Biochemist: The target is pseudoazurin from Rhodobacterales: MKHLSKRGFLATGMAGLAALFASGPARASGDEHVVEMLNKSPDGNERQVFHPPVLKVAPGDTVRFAATDRGHNSASNSDMMPEGAEEWTGKINEEVEITFDVPGVYGYHCVPHRSAGMVGLILVGDVTEDQLAAAEGARQRGKARQRYEAYFEEARALS

The starting minibinder is: GEEEYKLMMEIAREFVEAYKERKASEDFNEKEDLEAFEEDFSKFAEMYKDELKNPENAKAVKEVYLEAFQ

Modelled complex:
Amino acid sequence: MKHLSKRGFLATGMAGLAALFASGPARASGDEHVVEMLNKSPDGNERQVFHPPVLKVAPGDTVRFAATDRGHNSASNSDMMPEGAEEWTGKINEEVEITFDVPGVYGYHCVPHRSAGMVGLILVGDVTEDQLAAAEGARQRGKARQRYEAYFEEARALS
Amino acid sequence: GEEEYKLMMEIAREFVEAYKERKASEDFNEKEDLEAFEEDFSKFAEMYKDELKNPENAKAVKEVYLEAFQ
């Protein structure tokens, strides 16, 4: 049933206004962002990192995981994703591109280097403290735990 | 090929070194850290499943994996 078309012709310009708002300005193309997969952080102090390790994007934006250094991939943390989000797992050295339509907090990792702490966060849209706390509650082990503690502090500062 | 094998073995050795580093940590939890290590290693093995169809490669990777427990 075409709900808007049948009722979108309300008295006055409401049908026109509803059609105008329904069609709205053309949605701008999402922005593209790059997260580098690195053997060593740019300041040289950390090994096996995503750069930046915490990134805020808008719904509709795309992130490319750049294979700047060899031996890495990007894979979503299934227990650190908003409901309805699509999981991903890149091959080693694959530059996966992910378009983020579902707002929320996304954790991800490099499969061979997760225990070494190669993990990251993407914040899609205006995330809430409840969403951050839920993602932070996911079980972490090894160096990933230490790094996520710092990354969640950074995420809260960006929120 | 030989370069893909070298990368696979380098990554396998990095798994073992990361686990040994965890075992030396004050906050090491044998059950939780072993589960994380085994889960991550299983995903790595799936990524290299074509190379691991070769029994010599599978044996080499298994031997490296077992070093984590020595």
């Amino acid at each position: 049933m075409k709900h808007l078309s049948k009722r979108g012709f309300l008295a006055t310009g409401m049908a026109g206004l509803a059609a105008l708002f329904a069609s709205g300005p053309a949605r701008a193309s999402g922005d593209e962002h790059v997260v580098e997969m690195l053997n060593k952080s740019p300041d040289g102090n950390e090994r096996q990192v995503f750069h930046p390790p915490v990134l805020k994007v808008a719904p509709g934006d795309t992130v490319r995981f750049a294979a700047t250094d060899r031996g890495h991939n990007s894979a979503s943390n299934s227990d650190m994703m908003p409901e309805g989000a699509e999981e991903w797992t890149g091959k080693i050295n694959e530059e996966v591109e992910i378009t983020f339509d579902v707002p929320g907090v996304y954790g991800y990792h490099c499969v061979p280097h997760r225990s070494a702490g190669m993990v990251g966060l993407i914040l899609v849209g205006d995330v809430t403290e409840d969403q951050l706390a839920a993602a932070e509650g996911a079980r972490q082990r090894g160096k990933a735990r230490q790094r996520y503690e710092a990354y969640f502090e950074e995420a809260r500062a960006l929120s | 090929g030989e370069e893909e094998y070298k990368l696979m073995m380098e990554i396998a050795r990095e798994f073992v070194e990361a686990y040994k580093e965890r075992k030396a940590s004050e906050d090491f939890n044998e059950k939780e850290d072993l589960e994380a290590f085994e889960e991550d290693f299983s995903k790595f093995a799936e990524m290299y499943k074509d190379e691991l169809k070769n029994p010599e490669n599978a044996k080499a990777v298994k031997e490296v994996y077992l070093e984590a427990f020595q």

All structures and binding effects here are computational predictions, not experimental measurements.

Imagine a binder that differs from this one only by E14N. How would its affinity compare?

Structural biologist: It is predicted to be lower. Glu14, on the binder's first helix, hydrogen-bonds to the target's His113, and with asparagine there the binder has no reliable placement. The shorter, neutral side chain may be unable to keep that bond.

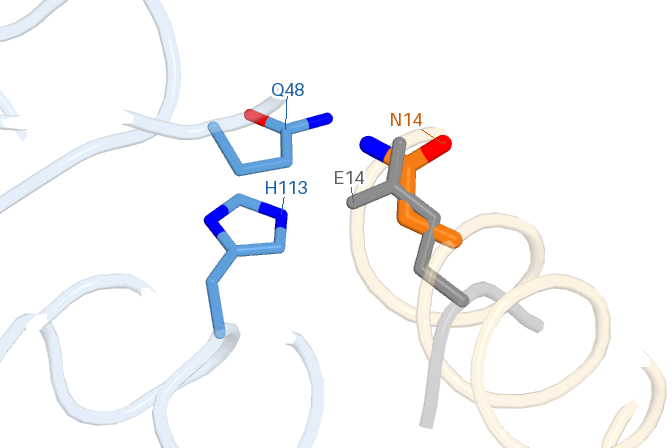
E14N beside target Gln48 and His113, with the old side chain gray, the new one orange and target residues blue. Here and below, any dashes link polar atoms that lie close in one sampled model; the discussion ignores those that don't recur across predictions.

Biochemist: Does D33N improve binding?

Structural biologist: No, it makes predicted binding worse. Asp33, on the binder's second helix, hydrogen-bonds to the backbone of target Gly142, whereas the variant's binding mode is uncertain. Asparagine is nearly the same size, so the carboxylate itself probably matters.

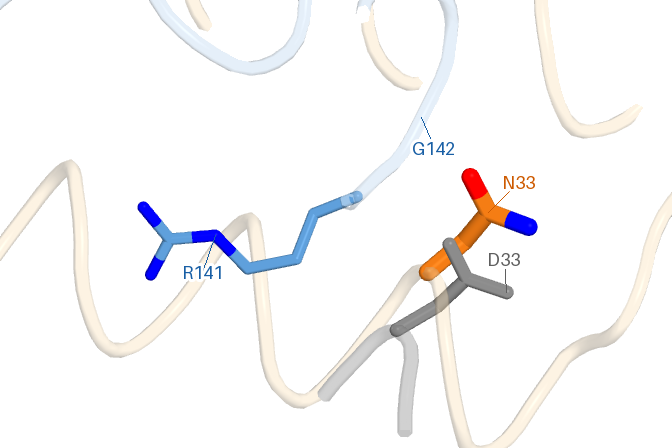
D33N with target Arg141 and Gly142.

Biochemist: What is the expected affinity change for D40G?

Structural biologist: None to speak of, so the parent sequence stays. The binder's Asp40 only grazes target Val111, Arg114 and Ser115, and glycine keeps just a faint contact with Val111. Elsewhere, binder Asp27 gains a hydrogen bond to target Gln146, while binder Arg22 leaves target Gly142. The aspartate at position 40 seems to contribute little.

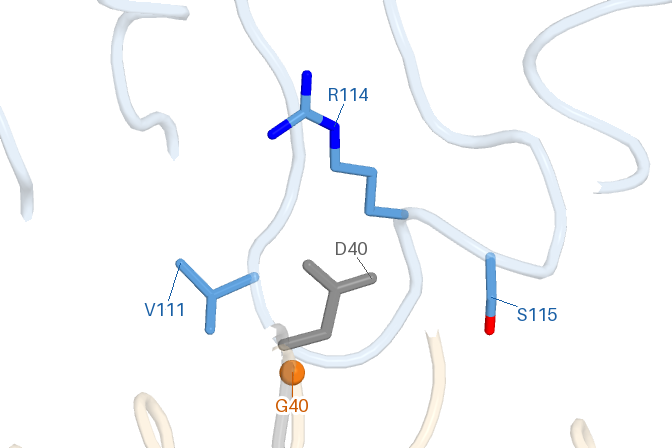
D40G with target Val111, Arg114 and Ser115.

Biochemist: Would E32D tighten or loosen the grip on the target?

Structural biologist: Neither, by the prediction, and it is not kept. The binder's Glu32 brushes target Arg141 and Arg145, while aspartate forms a salt bridge with target Arg139. Either acid appears to suit this cluster of arginines.

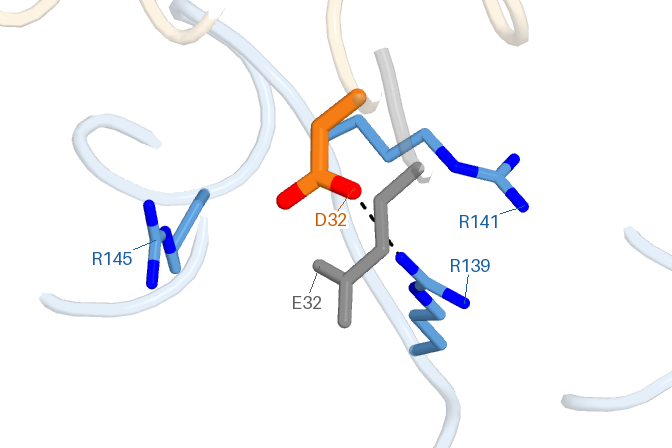
E32D with target Arg139, Arg141 and Arg145.

Biochemist: After F15Y, does binding go down?

Structural biologist: Yes, computed binding goes down. The binder's Phe15 rests against target Pro112, and the tyrosine variant gives no well-defined complex. The added hydroxyl may be hard to accommodate at this nonpolar contact.

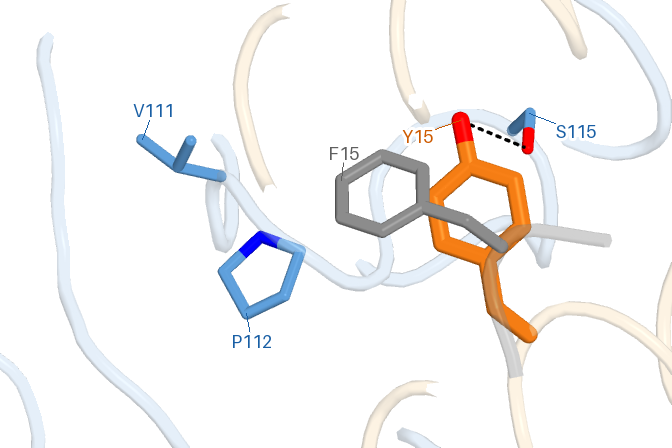
F15Y with target Val111, Pro112 and Ser115.

Biochemist: Suppose the only substitution is D40T. How does the affinity compare?

Structural biologist: It is predicted to be much higher. Where aspartate hardly reaches the target, the binder's Thr40 sits against target Pro112 and Ser115 and hydrogen-bonds to both the backbone and the side chain of that serine. Threonine's hydroxyl and methyl groups probably match this partly polar spot. Binder Lys43 also no longer lies close to the like charge of target Arg114, although binder Phe15 loses its contact with Pro112. This variant becomes the parent sequence.

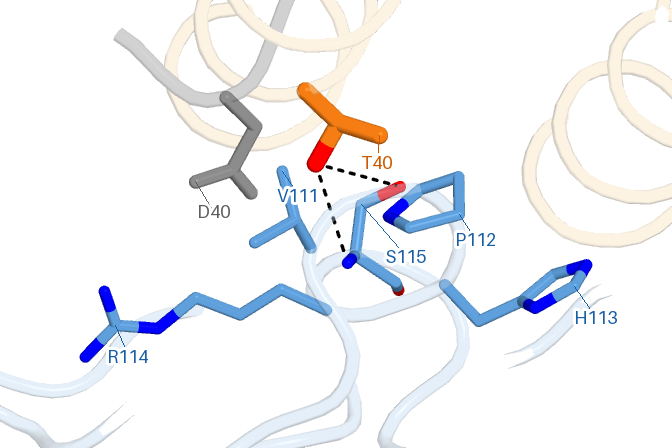
D40T with the target stretch from Val111 to Ser115.

Biochemist: Does M47Q improve on that?

Structural biologist: No, it makes predicted binding much worse. Met47, on the binder's second helix, covers a hydrophobic patch formed by target Ile92, Val111 and Pro112. With glutamine, no dependable bound arrangement emerges. Its length is similar, but a polar amide is presumably a poor partner for that surface.

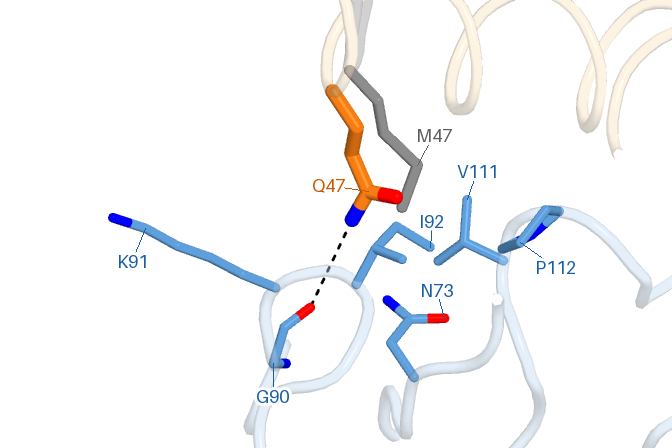
M47Q with target residues including Ile92, Val111 and Pro112.

Biochemist: What change in affinity is expected from D27E?

Structural biologist: An increase. Asp27, in a binder loop, only skims target Gln146, while glutamate packs against it, plausibly thanks to its extra methylene. Binder Arg22 gains a hydrogen bond to the same glutamine and binder Ala36 meets target Ser115, though binder Met47 loses contact with target Pro112. Part of the benefit may therefore be indirect. D27E joins D40T in the parent sequence.

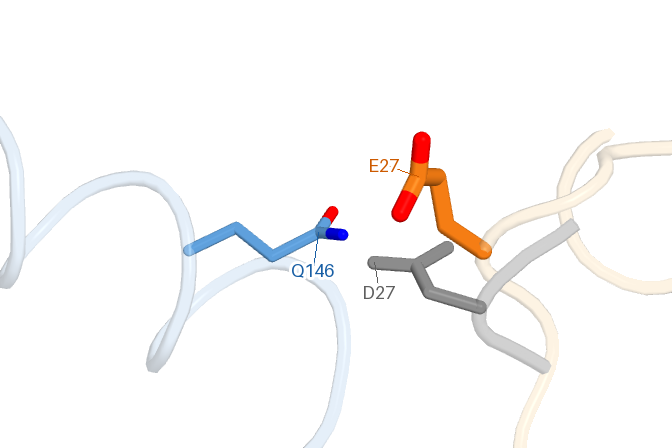
D27E with target Gln146.

Biochemist: Would E10K tighten or loosen the grip?

Structural biologist: It is predicted to tighten it. Glu10, on the binder's first helix, has no consistent contact with the target, whereas lysine hydrogen-bonds to the backbone of target Arg70. A long side chain ending in an amine can donate to a backbone carbonyl, which glutamate cannot, and that likely explains the gain. E10K is carried forward too.

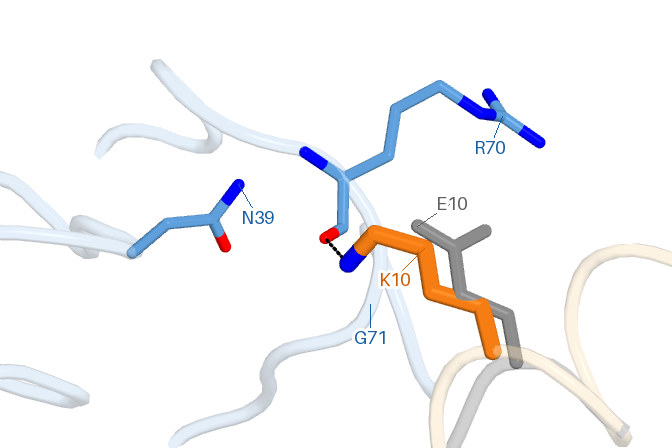
E10K with target Asn39, Arg70 and Gly71.

Biochemist: Does binding drop after E14M?

Structural biologist: Yes, modelled binding drops sharply. In the parent sequence, Glu14 both leans on and hydrogen-bonds to target His113, and the methionine variant cannot be placed with confidence. Asparagine is polar and methionine is long, yet neither replaces glutamate, which suggests a need for its reach and its carboxylate together.

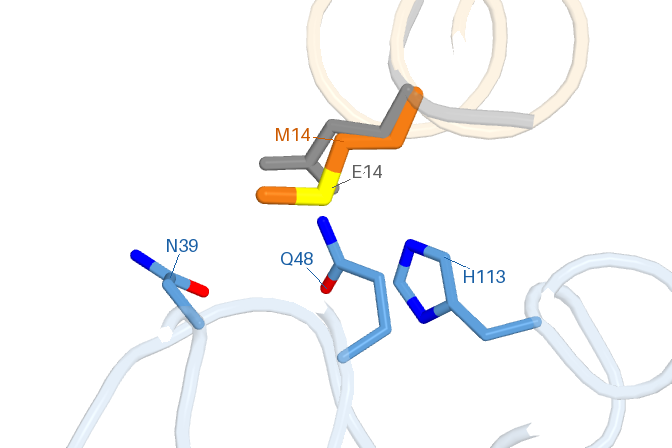
E14M laid onto the parent's pose, with target Asn39, Gln48 and His113.

Biochemist: Picture the parent sequence with just L7E. How would its affinity compare?

Structural biologist: It is predicted to be comparable. The binder's Leu7 lies against target Arg70. Glutamate makes a salt bridge with that arginine, touches target Gly71 and hydrogen-bonds to target Asn93, while binder Ile11 trades target Ile92 for His113. The cost of stripping water from a charge may cancel the new polar contacts. Leucine stays.

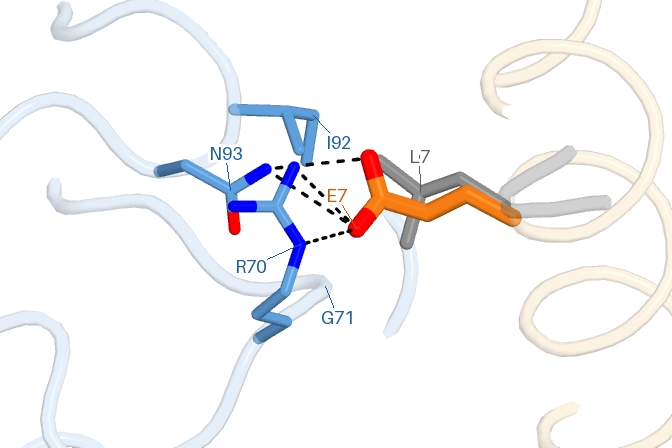
L7E with target Arg70, Gly71, Ile92 and Asn93.

Biochemist: Does E39Y improve binding?

Structural biologist: No, computed binding is far worse. The binder's Glu39 forms a salt bridge with target Arg141, and with tyrosine the complex is poorly defined. The lost charge, the bulky ring or both could be responsible.

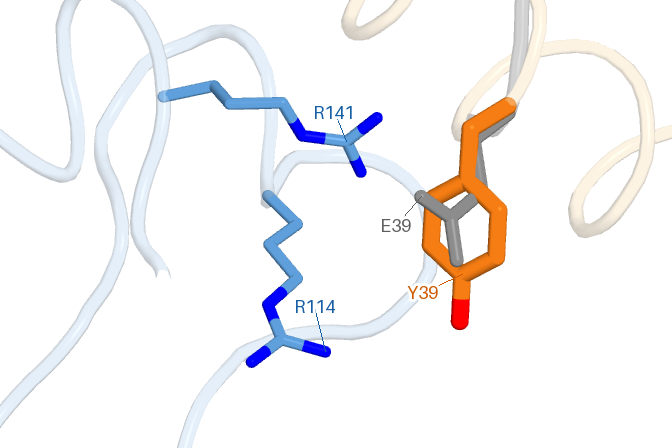
E39Y laid onto the parent's pose, with target Arg114 and Arg141.

Biochemist: What is the expected effect of I11P on affinity?

Structural biologist: A large decrease. The binder's Ile11 nestles against target Gly71, Ile92 and Pro112. Proline still touches Ile92 and Pro112, but the binder shifts: its Lys10 loses the bond to target Arg70, and its Glu14 comes away from target His113. New contacts from binder Thr40, Phe44 and Met47, to target Val111, Pro112 and Thr89 respectively, do not compensate. Proline lacks the backbone NH that a helix relies on, so it probably distorts the first helix.

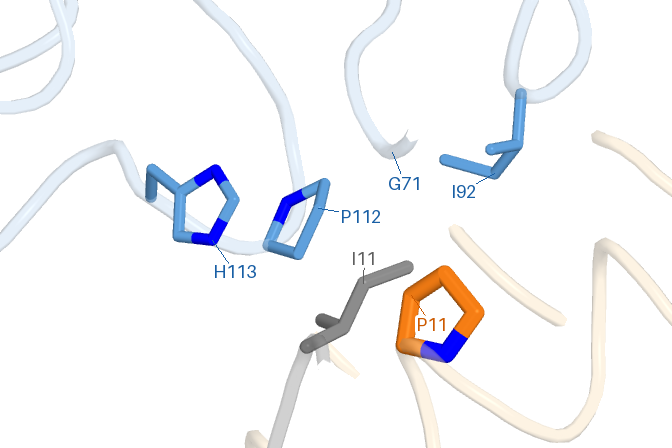
I11P with target Gly71, Ile92, Pro112 and His113.

Biochemist: Would K43L tighten or loosen the hold?

Structural biologist: Loosen it considerably, according to the prediction. The binder's Lys43 lies against target Val111, and so does leucine. On the binder's other helix, Ile11 loses its packing with target Ile92 and Glu14 its packing with target His113, while Leu7 picks up target Gly71. These changes do not clearly explain so large a loss.

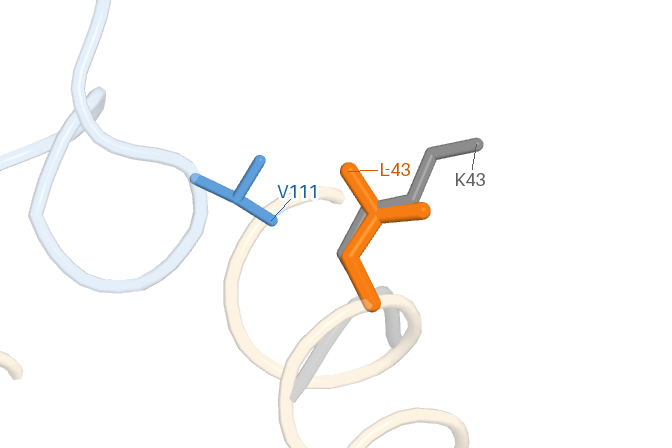
K43L with target Val111.

Biochemist: After E35L, does binding go down?

Structural biologist: No, predicted binding stays level. The binder's Glu35 makes salt bridges with target Arg139 and Arg141 and packs against the latter, and leucine keeps only the packing. Binder Glu32 switches its salt bridge from target Arg145 to Arg141, in place of packing there, and binder Ala36 also meets Arg141. These neighbors may cover for the missing acid. The parent sequence is unchanged.

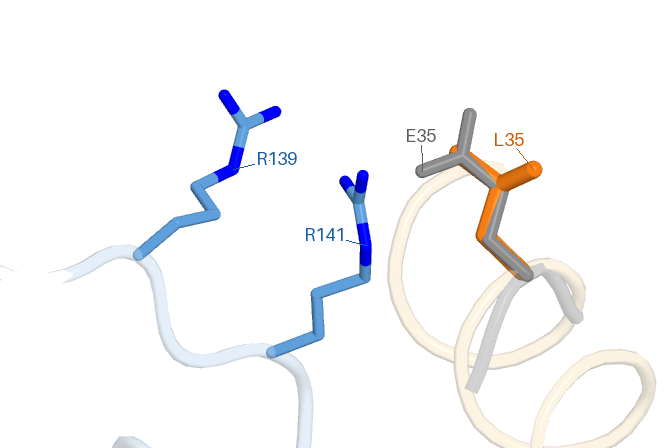
E35L with target Arg139 and Arg141.

Biochemist: Imagine E32R as the only difference. How would that variant compare?

Structural biologist: Its computed affinity is much lower. In the parent sequence, Glu32 rests on target Arg141 and pairs with target Arg145, while the variant finds no convincing binding mode. Since aspartate is tolerated here in the starting binder, a likely cause is repulsion between a large positive side chain and the target's arginines.

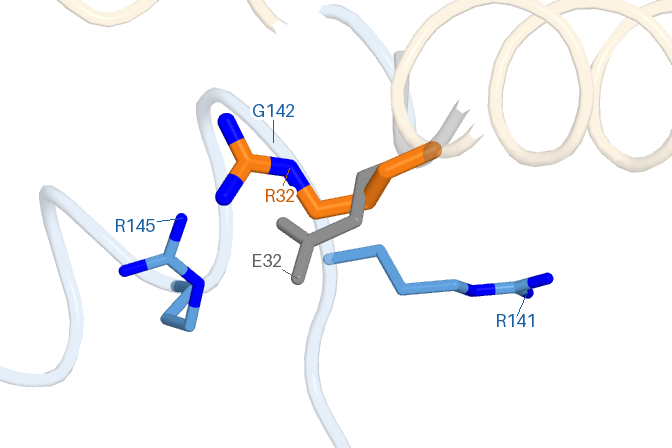
E32R laid onto the parent's pose, with target Arg141, Gly142 and Arg145.

Biochemist: Does T40I improve binding?

Structural biologist: No, it makes predicted binding far worse, and the binder's placement becomes uncertain. Isoleucine branches like threonine, but it is larger and has no hydroxyl to offer target Ser115. With glycine and aspartate also falling short of threonine, the site beside target Pro112 seems to favor a compact side chain that can both pack and donate a hydrogen bond.

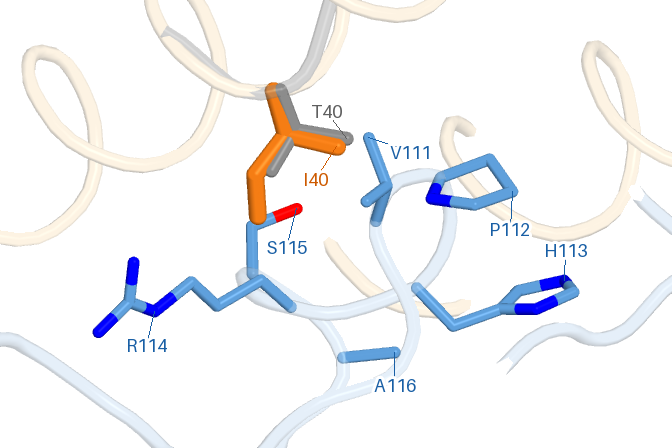
T40I laid onto the parent's pose, with the target stretch from Val111 to Ala116.

Biochemist: What affinity change is expected for I11M?

Structural biologist: A steep decrease. The fit of binder Ile11 against target Gly71, Ile92 and Pro112 gives way to a complex too uncertain to interpret. Methionine is hydrophobic and, unlike proline, comfortable in a helix, so isoleucine's branched shape probably matters as well.

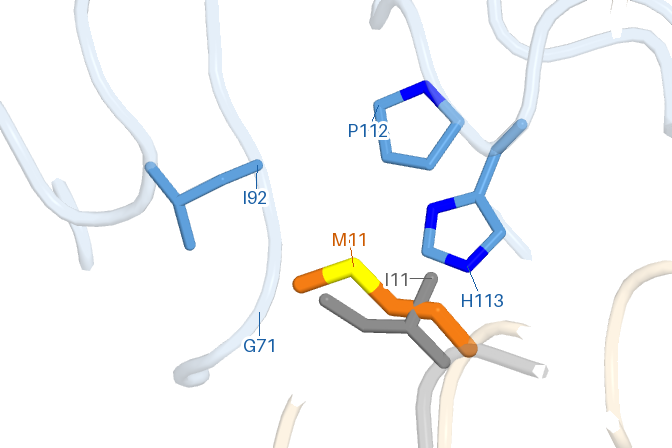
I11M with target Gly71, Ile92, Pro112 and His113.

Biochemist: Would E26D tighten or loosen the grip?

Structural biologist: Neither is predicted, and it is not kept. This binder loop position makes no lasting contact with the target as either acid, which may be why it matters little. Binder Leu7 gains contact with target Gly71 and binder Ile11 loses target Ile92, with no evident net effect.

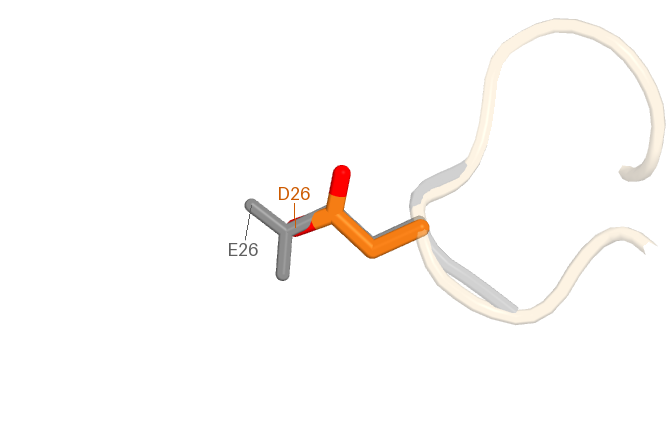
E26D, with no target residue close enough to be drawn.

Biochemist: Which sequence is best overall?

Structural biologist: The E10K/D27E/D40T variant, which has a confidently modelled interface and is predicted to bind far better than the start: GEEEYKLMMKIAREFVEAYKERKASEEFNEKEDLEAFEETFSKFAEMYKDELKNPENAKAVKEVYLEAFQ

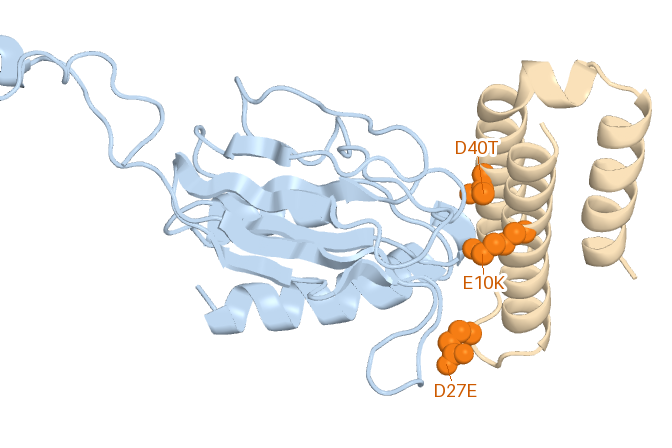
The whole final complex, with the target pale blue, the binder pale orange and the E10K/D27E/D40T side chains as orange spheres.

Biochemist: So what does this target want from a binder?

Structural biologist: The predictions favor well-fitted nonpolar side chains, the binder's Ile11 and Met47, over the patch around target Ile92 and Pro112. Beside them they favor specific hydrogen bonds: binder Thr40 to target Ser115, where the largest gain arises, binder Glu14 to target His113, and binder Lys10 to the backbone of target Arg70. Acids at binder positions 32 and 39 suit the target's cluster of Arg139, Arg141 and Arg145, and glutamate is preferred to aspartate at binder position 27, near target Gln146. The binder's Phe15 and Lys43 are also favored over the replacements tried, for less clear reasons, while positions 7, 26 and 35 show some tolerance.

The predictions disfavor a positive charge at binder position 32, neutral replacements for the acids at 14, 33 or 39, a polar amide at 47, a larger side chain without the hydroxyl at 40, and either proline or a flexible methionine at 11.